Mutating a minibinder against a Longimicrobium helix-turn-helix protein

A tryptophan near the N-terminus is the landmark of this site on the target, a helix-turn-helix domain-containing protein from Longimicrobium sp. Our 92-residue minibinder gathers several side chains around that ring and also reaches a helical stretch much farther along the target chain. All structures and binding outcomes here are predictions about the interface, with no experiment behind them.

Target sequence: MMDGDMTWDEYMARRLQEPGYAAAHAVGRPFSNLTLNVWSLRETKGVTQEQLAEAAKTTRRRIASIERDEVNPTLLTISRIAFALGVTASDLLAEPDKAVIASARAVVEARIATWSVRRRGARGLLDEAEKQSKAPAARRRRAAA

Starting binder: MRSSRKLTKEEVRVLAKIQDEFASAPPEKRTPENALALSAALANLSEEDLRELMRSIGIDPSKFSREDLEILMELRKEYGPEAFLEALNPPQ

Structure prediction before any mutation:
């Protein structure tokens, strides 16, 4: 086996065969998928976190935590959220479609484009979001307007 | 379709290094948002700002030489944002 004598796709396929690397991603994948899919479906349907929480018989704080990959929700909670959003639990756990990834990329790219300005006067905004990872994160989402 | 060229040994080493560092970050930092942020930073930020972004997402930039980061920036430029997102947040 020769280092650096393979294409990008061959390299990636080999990395995913490494047991430690593969396991780290396989275990985390459903949580990452849930995060993006709940956020995207809720935003697309114009439903607030409070409205979704009410429909799913949970709290706004729980919805916010799910959208930030901060909790391990029960299957019942996932199922209720899926029903409220008009999809199945399977849909929420599935690989996000290309449109969802593109929307998330656009939001992140806009943030990176202003990184120097945001860093100059507002390092605290990014740090506050990180510090609030153990608390509801809803406030950060409103800044995109 | 991605380029079919062969990666050099140095490209493989540096790519594996960033993948391992991201996968080793604390769980709250290993988010899809941060994978997207790193991919965007490699394409759009100066080296200094890229190092600051890396710190903010749990990656120690002192583990990467200037040459390492230049390799990553060139790979990101060549292969595009989707390939790098998949490298940091692989599909099932």
């Amino acid at each position: 086996m020769m280092d650096g004598d393979m294409t990008w796709d061959e390299y990636m396929a080999r990395r995913l065969q490494e047991p430690g690397y593969a396991a780290a991603h396989a275990v985390g994948r459903p949580f990452s998928n849930l995060t993006l899919n709940v956020w995207s479906l809720r935003e697309t349907k114009g439903v607030t976190q409070e409205q979704l929480a009410e429909a799913a018989k949970t709290t706004r704080r729980r919805i916010a935590s799910i959208e930030r990959d901060e909790v391990n929700p029960t299957l019942l909670t996932i199922s209720r959220i899926a029903f409220a959003l008009g999809v199945t639990a399977s849909d929420l756990l599935a690989e996000p479609d290309k449109a969802v990834i593109a929307s998330a990329r656009a939001v992140v790219e806009a943030r990176i484009a202003t990184w120097s300005v945001r860093r100059r006067g507002a390092r605290g905004l990014l740090d506050e979001a990180e510090k609030q990872s153990k608390a509801p994160a809803a406030r950060r989402r409103r800044a995109a307007a | 379709m991605r380029s079919s060229r062969k990666l050099t040994k140095e490209e493989v080493r540096v790519l594996a290094k960033i993948q391992d560092e991201f996968a080793s970050a604390p769980p709250e930092k290993r988010t899809p948002e941060n994978a997207l942020a790193l991919s965007a930073a490699l394409a759009n930020l100066s080296e200094e700002d890229l190092r600051e972004l890396m710190r903010s997402i749990g990656i120690d930039p002192s583990k990467f030489s200037r040459e390492d980061l230049e390799i990553l920036m060139e790979l990101r430029k060549e292969y595009g944002p989707e390939a790098f997102l998949e490298a940091l947040n692989p599909p099932q």

Each step mutates the baseline, meaning the best binder so far.

1. A16S changes an alanine in binder helix 1 whose backbone hydrogen-bonds to target Tyr11. Honestly, the mutant looks like a wash in the prediction, and the baseline stays. Serine keeps the same bond, which presumably has no use for an added side-chain hydroxyl.

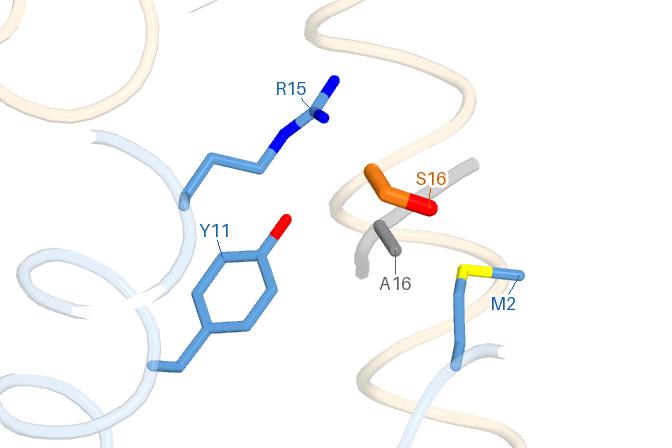
A16S beside target Met2, Tyr11 and Arg15, with the old side chain gray, the new one orange and target residues blue. The close-ups each come from a single predicted structure, whose polar contacts are dashed; the text goes by what most predictions agree on, which may be fewer bonds.

2. V12I and N89F alter a helix 1 valine resting on target Tyr11 and a loop asparagine grazing target Ser32. Compared with the baseline, the pair is predicted to preserve affinity, and is not kept. Ile12 additionally reaches target Met2 and Gly4, while Phe89 lies against target Arg29 and Ser32. The extra contact brings no evident benefit.

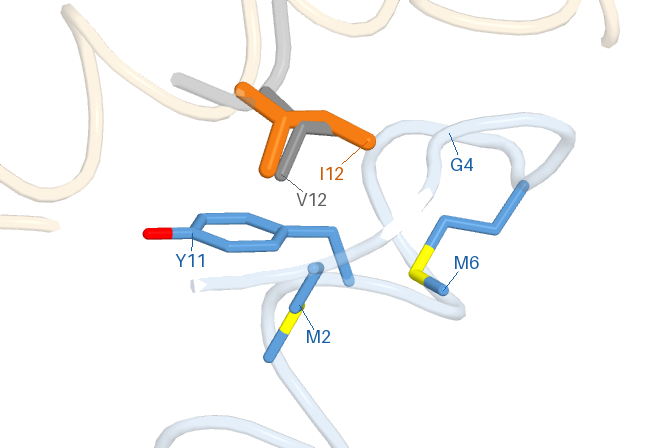
V12I with target Met2, Gly4, Met6 and Tyr11.

3. L88I and P91S replace a helix 5 leucine that brushes target His25 and a tail proline that skims target Arg29 and Glu95. The computed effect on binding is neutral, so neither is retained. Ser91 makes a backbone hydrogen bond with target Ser32, but Ile88 finds no lasting partner and binder Gln92 leaves target Arg29, perhaps an even trade.

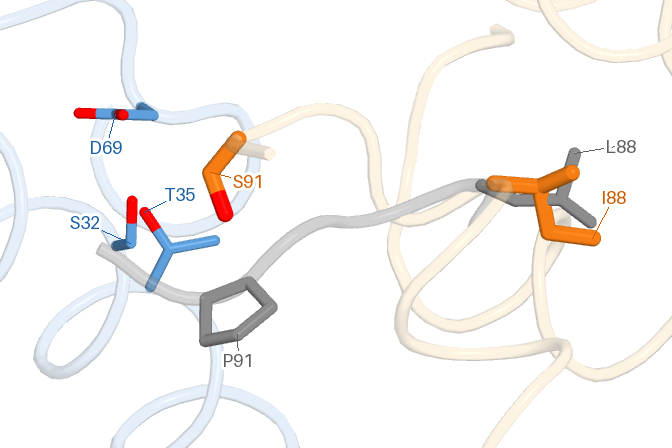
P91S and L88I with target Ser32, Thr35 and Asp69, the old binder overlaid on the new pose.

4. D20Y and F84V remove a helix 1 salt bridge to target Arg15 and a helix 5 ring lying against target Trp8. In the model this looks like a draw, and the baseline stands. Both new side chains only graze those partners, suggesting that neither original interaction is essential.

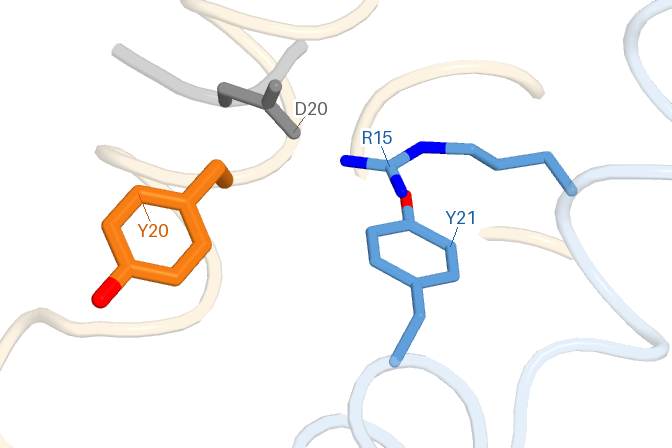
D20Y with target Arg15 and Tyr21.

5. L45A shortens a loop leucine seated on target Ile112 and Trp115, while F84M replaces the ring beside target Trp8. Together they are predicted to reduce affinity, and are dropped. Ala45 loses the isoleucine, and each new residue scarcely reaches its tryptophan. Since valine was tolerated at binder position 84, I suspect the lost leucine packing, though this pair cannot prove it.

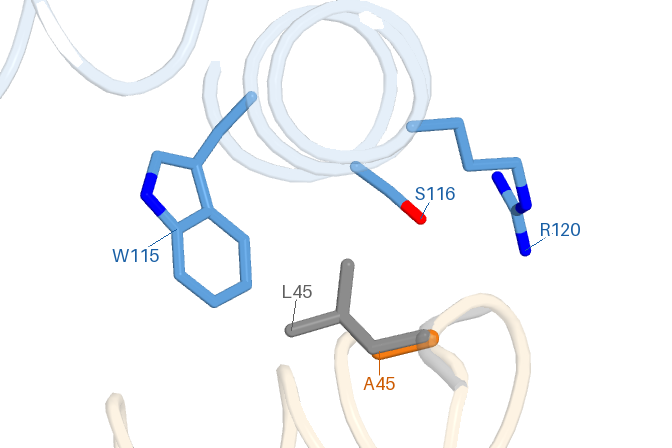
L45A with target Trp115, Ser116 and Arg120, the old binder overlaid on the new pose.

6. K29E reverses the charge of a loop residue with no stable target partner, and L88F enlarges the leucine at the edge of target His25. The predicted effect on binding is favorable, and both mutations enter the baseline. Glu29 still has no partner, Phe88 still only brushes the histidine, and binder Leu75 loses target Trp8. These contacts do not explain the gain.

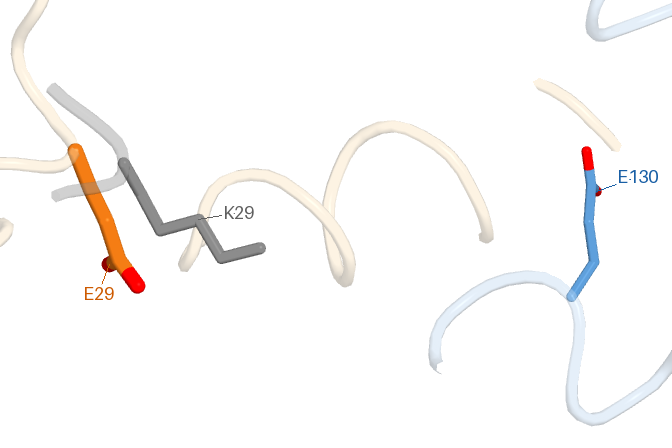
K29E with target Glu130.

7. A40F puts a ring in place of a helix 2 alanine that sits against target Ile112. Frankly, the modelled mutant looks like a long step backward, and alanine stays. Phe40 touches target Glu109 as well as Ile112, but binder Leu45 comes off target Trp115. The bulk probably props apart surfaces that otherwise fit closely.

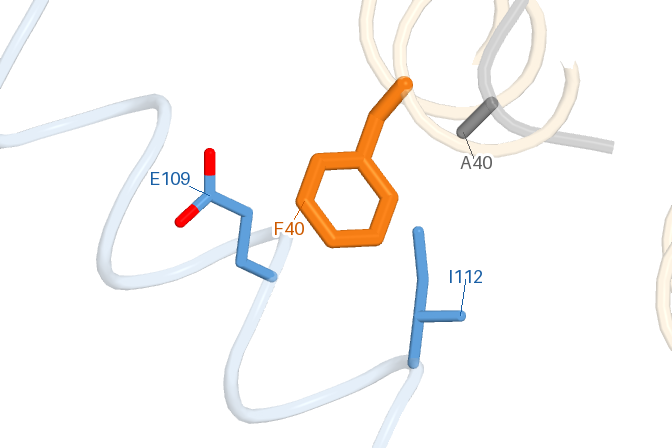
A40F with target Glu109 and Ile112.

8. K6Y and F88V change a loop lysine running along target Asp5, Met6 and Thr7, and the phenylalanine near target His25. Relative to the baseline, they are predicted to reduce affinity sharply, and are discarded. The binder cannot be placed reliably, so there are no new contacts to read. Losing a positive charge beside the target's acidic N-terminus may matter, but so may losing the ring.

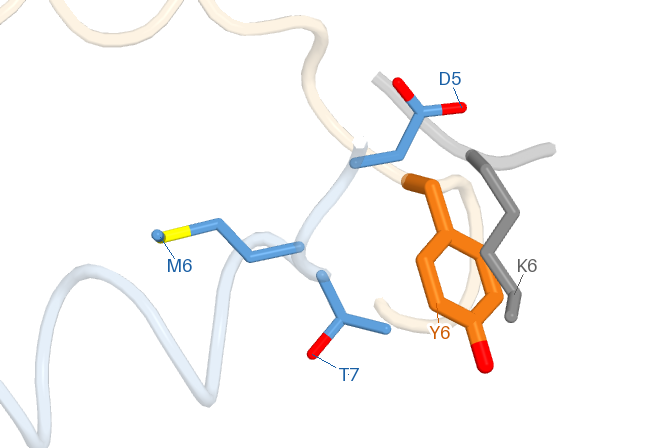
K6Y with target Asp5, Met6 and Thr7.

9. F84E swaps the ring against target Trp8 for a carboxylate. The expected effect on binding is neutral, and the baseline is unchanged. Glu84 makes only glancing contact with the tryptophan. This single mutation suggests the phenylalanine contributes little, and strengthens the case against L45A in step 5.

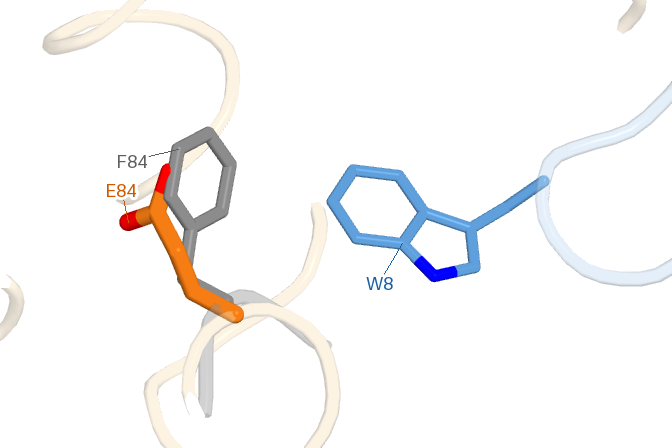
F84E with target Trp8.

10. S56Q lengthens a helix 3 serine that just reaches target Arg140. The prediction looks like a wash, so serine remains. Gln56 settles against target Trp115, but a flexible polar side chain may gain too little there to pay for being held still.

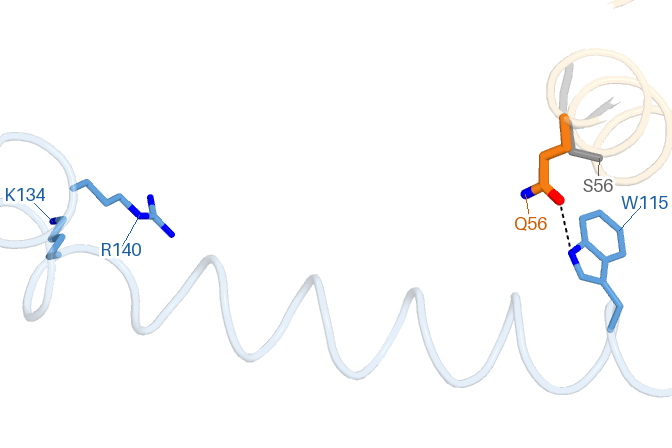
S56Q with target Trp115, Lys134 and Arg140.

11. Q19D and D20N alter neighbors in helix 1. Binder Gln19 nestles among target Tyr11, Met12 and Tyr21, hydrogen-bonding to both tyrosines and to target Arg15, the salt-bridge partner of binder Asp20. The pair is predicted to weaken binding greatly, and is rejected. The pose shifts, leaving Asp19 with a salt bridge and Asn20 with a hydrogen bond, both to that arginine. Position 20 tolerated tyrosine, so losing the glutamine is the likelier cause: aspartate is shorter and lacks its hydrogen-bond donor.

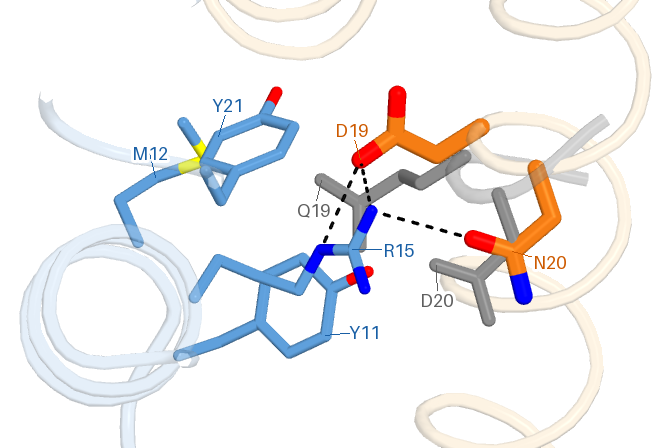
Q19D and D20N with target Tyr11, Met12, Arg15 and Tyr21.

12. D49L replaces a helix 3 aspartate that touches Trp115, hydrogen-bonds to Ser116 and pairs with Arg119 on the target. The computed effect on binding is severely detrimental, and aspartate stays. No trustworthy pose emerges. Leucine has a similar shape but can make neither polar interaction, which plausibly accounts for the loss.

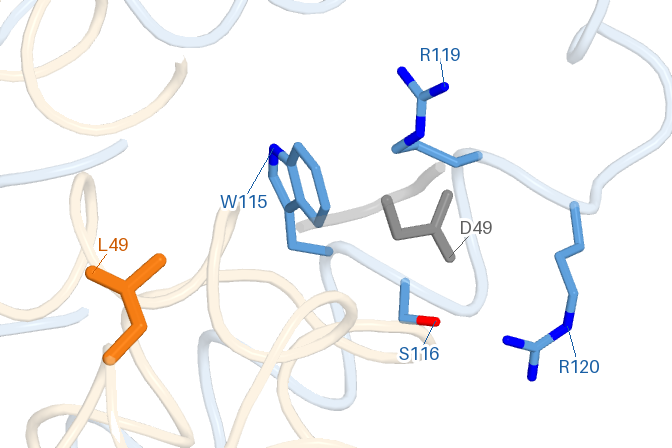
D49L overlaid on the earlier pose, with target Trp115, Ser116, Arg119 and Arg120.

13. K6Q neutralizes the lysine along target Asp5, Met6 and Thr7, and N34D changes a helix 2 asparagine with no regular target contact. In the model this looks like a major setback, and neither is kept. The binder's placement is again uncertain. Both replacements of binder Lys6 accompany large losses, which points toward the lysine, although neither was tested alone.

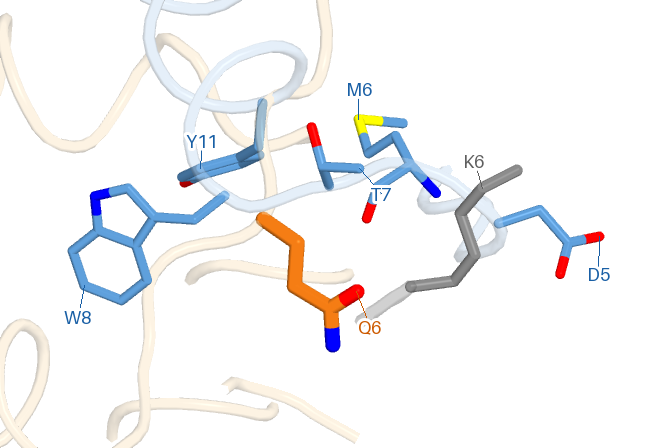
K6Q overlaid on the earlier pose, with target Asp5, Met6, Thr7, Trp8 and Tyr11.

14. A40M gives the alanine facing target Ile112 a long, flexible side chain. Against the baseline, it is predicted to cut affinity steeply, and is set aside. Met40 spreads across target Arg105, Glu109 and Ile112, while binder Ala23 loses target Tyr21. As with phenylalanine, more contact comes with a poorer result, so the site seems to have room only for something small.

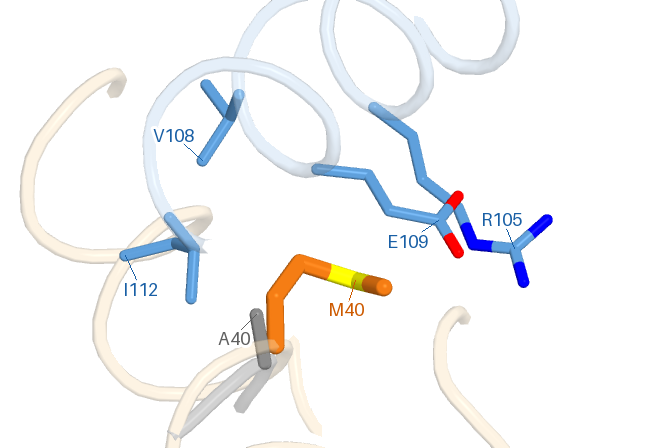
A40M with target Arg105, Val108, Glu109 and Ile112.

15. L36Q and E82A change a helix 2 leucine bedded on target Ala104, Arg105 and Val108, and a helix 5 glutamate skirting that arginine. Their predicted effect on binding is strongly detrimental, and the baseline holds. There is no dependable pose to inspect. An amide on that largely nonpolar patch is my first suspect, but removing the glutamate could contribute.

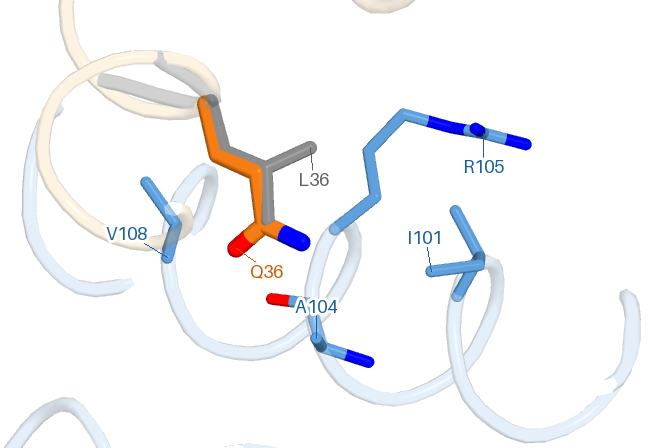
L36Q overlaid on the earlier pose, with target Ile101, Ala104, Arg105 and Val108.

16. A40M and L53E alter the alanine on target Ile112 and a helix 3 leucine covering target Ile112 and Trp115. Honestly, the computed result looks far worse, and both are dropped. Met40 still meets the isoleucine, but Glu53 hardly reaches the tryptophan, and binder Leu36 and Leu45 lose some packing. A charge probably suits this greasy surface poorly, yet A40M alone already causes a large loss.

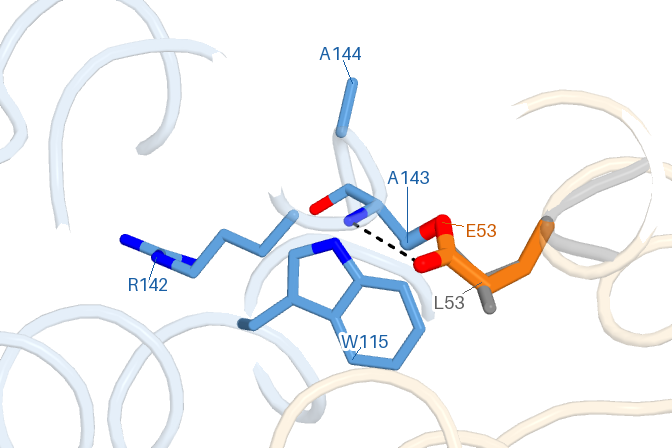
L53E with target Trp115, Arg142, Ala143 and Ala144, the old binder overlaid on the new pose.

17. D68E adds a methylene to a helix 4 aspartate that has no persistent contact with the target. It is predicted to enhance affinity, and joins the baseline. Glu68 makes no persistent contact either, so the interface offers no explanation. Glutamate's greater preference for helices may steady the binder's own fold.

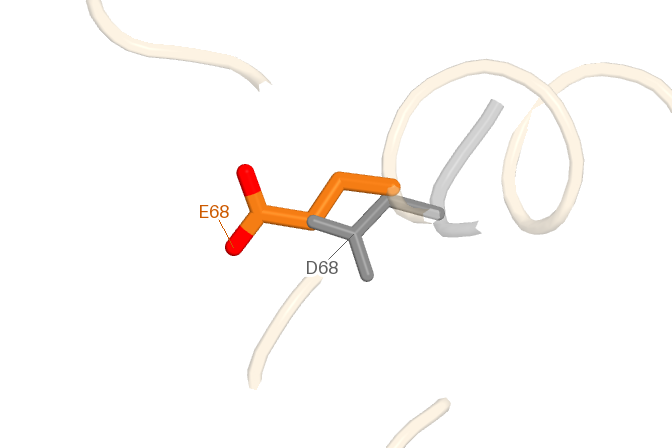
D68E, with no target residue near enough to draw.

18. R55E changes a helix 3 arginine with no settled target partner, and Q92R replaces the terminal glutamine, which leans on target Arg29 and makes a backbone hydrogen bond with target Glu95. The modelled effect on binding is detrimental, so neither is carried forward. Arg92 forms a salt bridge with that glutamate but also sits close to the target's arginine. Repulsion may outweigh the bridge, though R55E could share the blame.

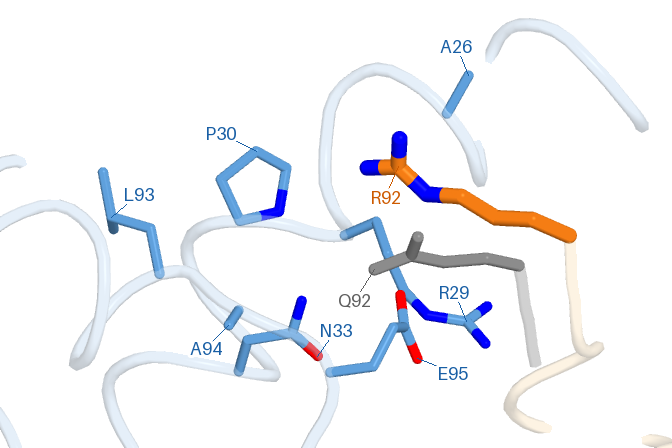
Q92R with nearby target residues, including Arg29, Asn33 and Glu95.

19. E28S and L85Y change a loop glutamate lightly touching target Asp69 and Glu70, and a helix 5 leucine just reaching target Ile101. The mutant looks like an improvement in the prediction, and becomes the baseline. Ser28 only grazes the aspartate, while Tyr85 rests properly against the isoleucine. Less repulsion between acids, fuller packing, or both could be responsible.

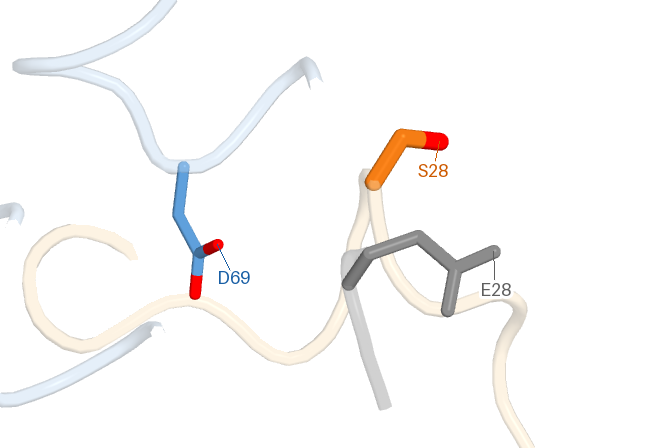
E28S with target Asp69, the old binder overlaid on the new pose.

The best design comes from step 19 and carries E28S, K29E, D68E, L85Y and L88F. It is predicted to bind far better than the starting binder, with a confidently modelled interface.

Final binder: MRSSRKLTKEEVRVLAKIQDEFASAPPSERTPENALALSAALANLSEEDLRELMRSIGIDPSKFSREELEILMELRKEYGPEAFYEAFNPPQ

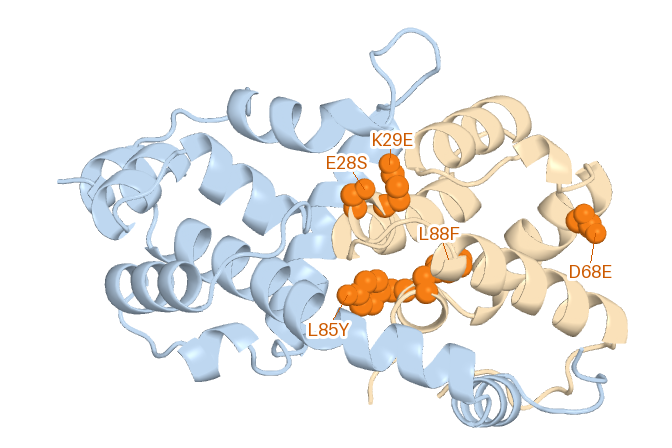
The whole final complex, with the target pale blue, the binder pale orange and side chains that differ from the start as orange spheres.

Around the target's N-terminal region, the predictions favor glutamine at binder position 19, bonding to target Tyr11, Arg15 and Tyr21, and lysine at position 6 beside the acidic residues, although both inferences rest on paired mutations. Binder Leu7 supplies backbone hydrogen bonds, and Leu15, Tyr79 and Ala83 surround target Trp8, but none of these was varied. Binder position 84 is forgiving despite touching that ring.

Along the target's stretch from Ile101 to Arg119, the predictions favor a small alanine at binder position 40 and aspartate at 49, both supported by single mutations. They probably also favor nonpolar leucines at 36 and 45, with weaker evidence at 53. The gains come from the binder's margins and beyond: glutamate at 68, and aromatic rings at 85 and 88 paired with Ser28 and Glu29 respectively. The models argue against bulk at 40, a hydrophobic replacement at 49 and, less certainly, polar groups on the nonpolar patch or a positive charge beside target Arg29. Simply adding contacts is no reliable route to better predicted binding.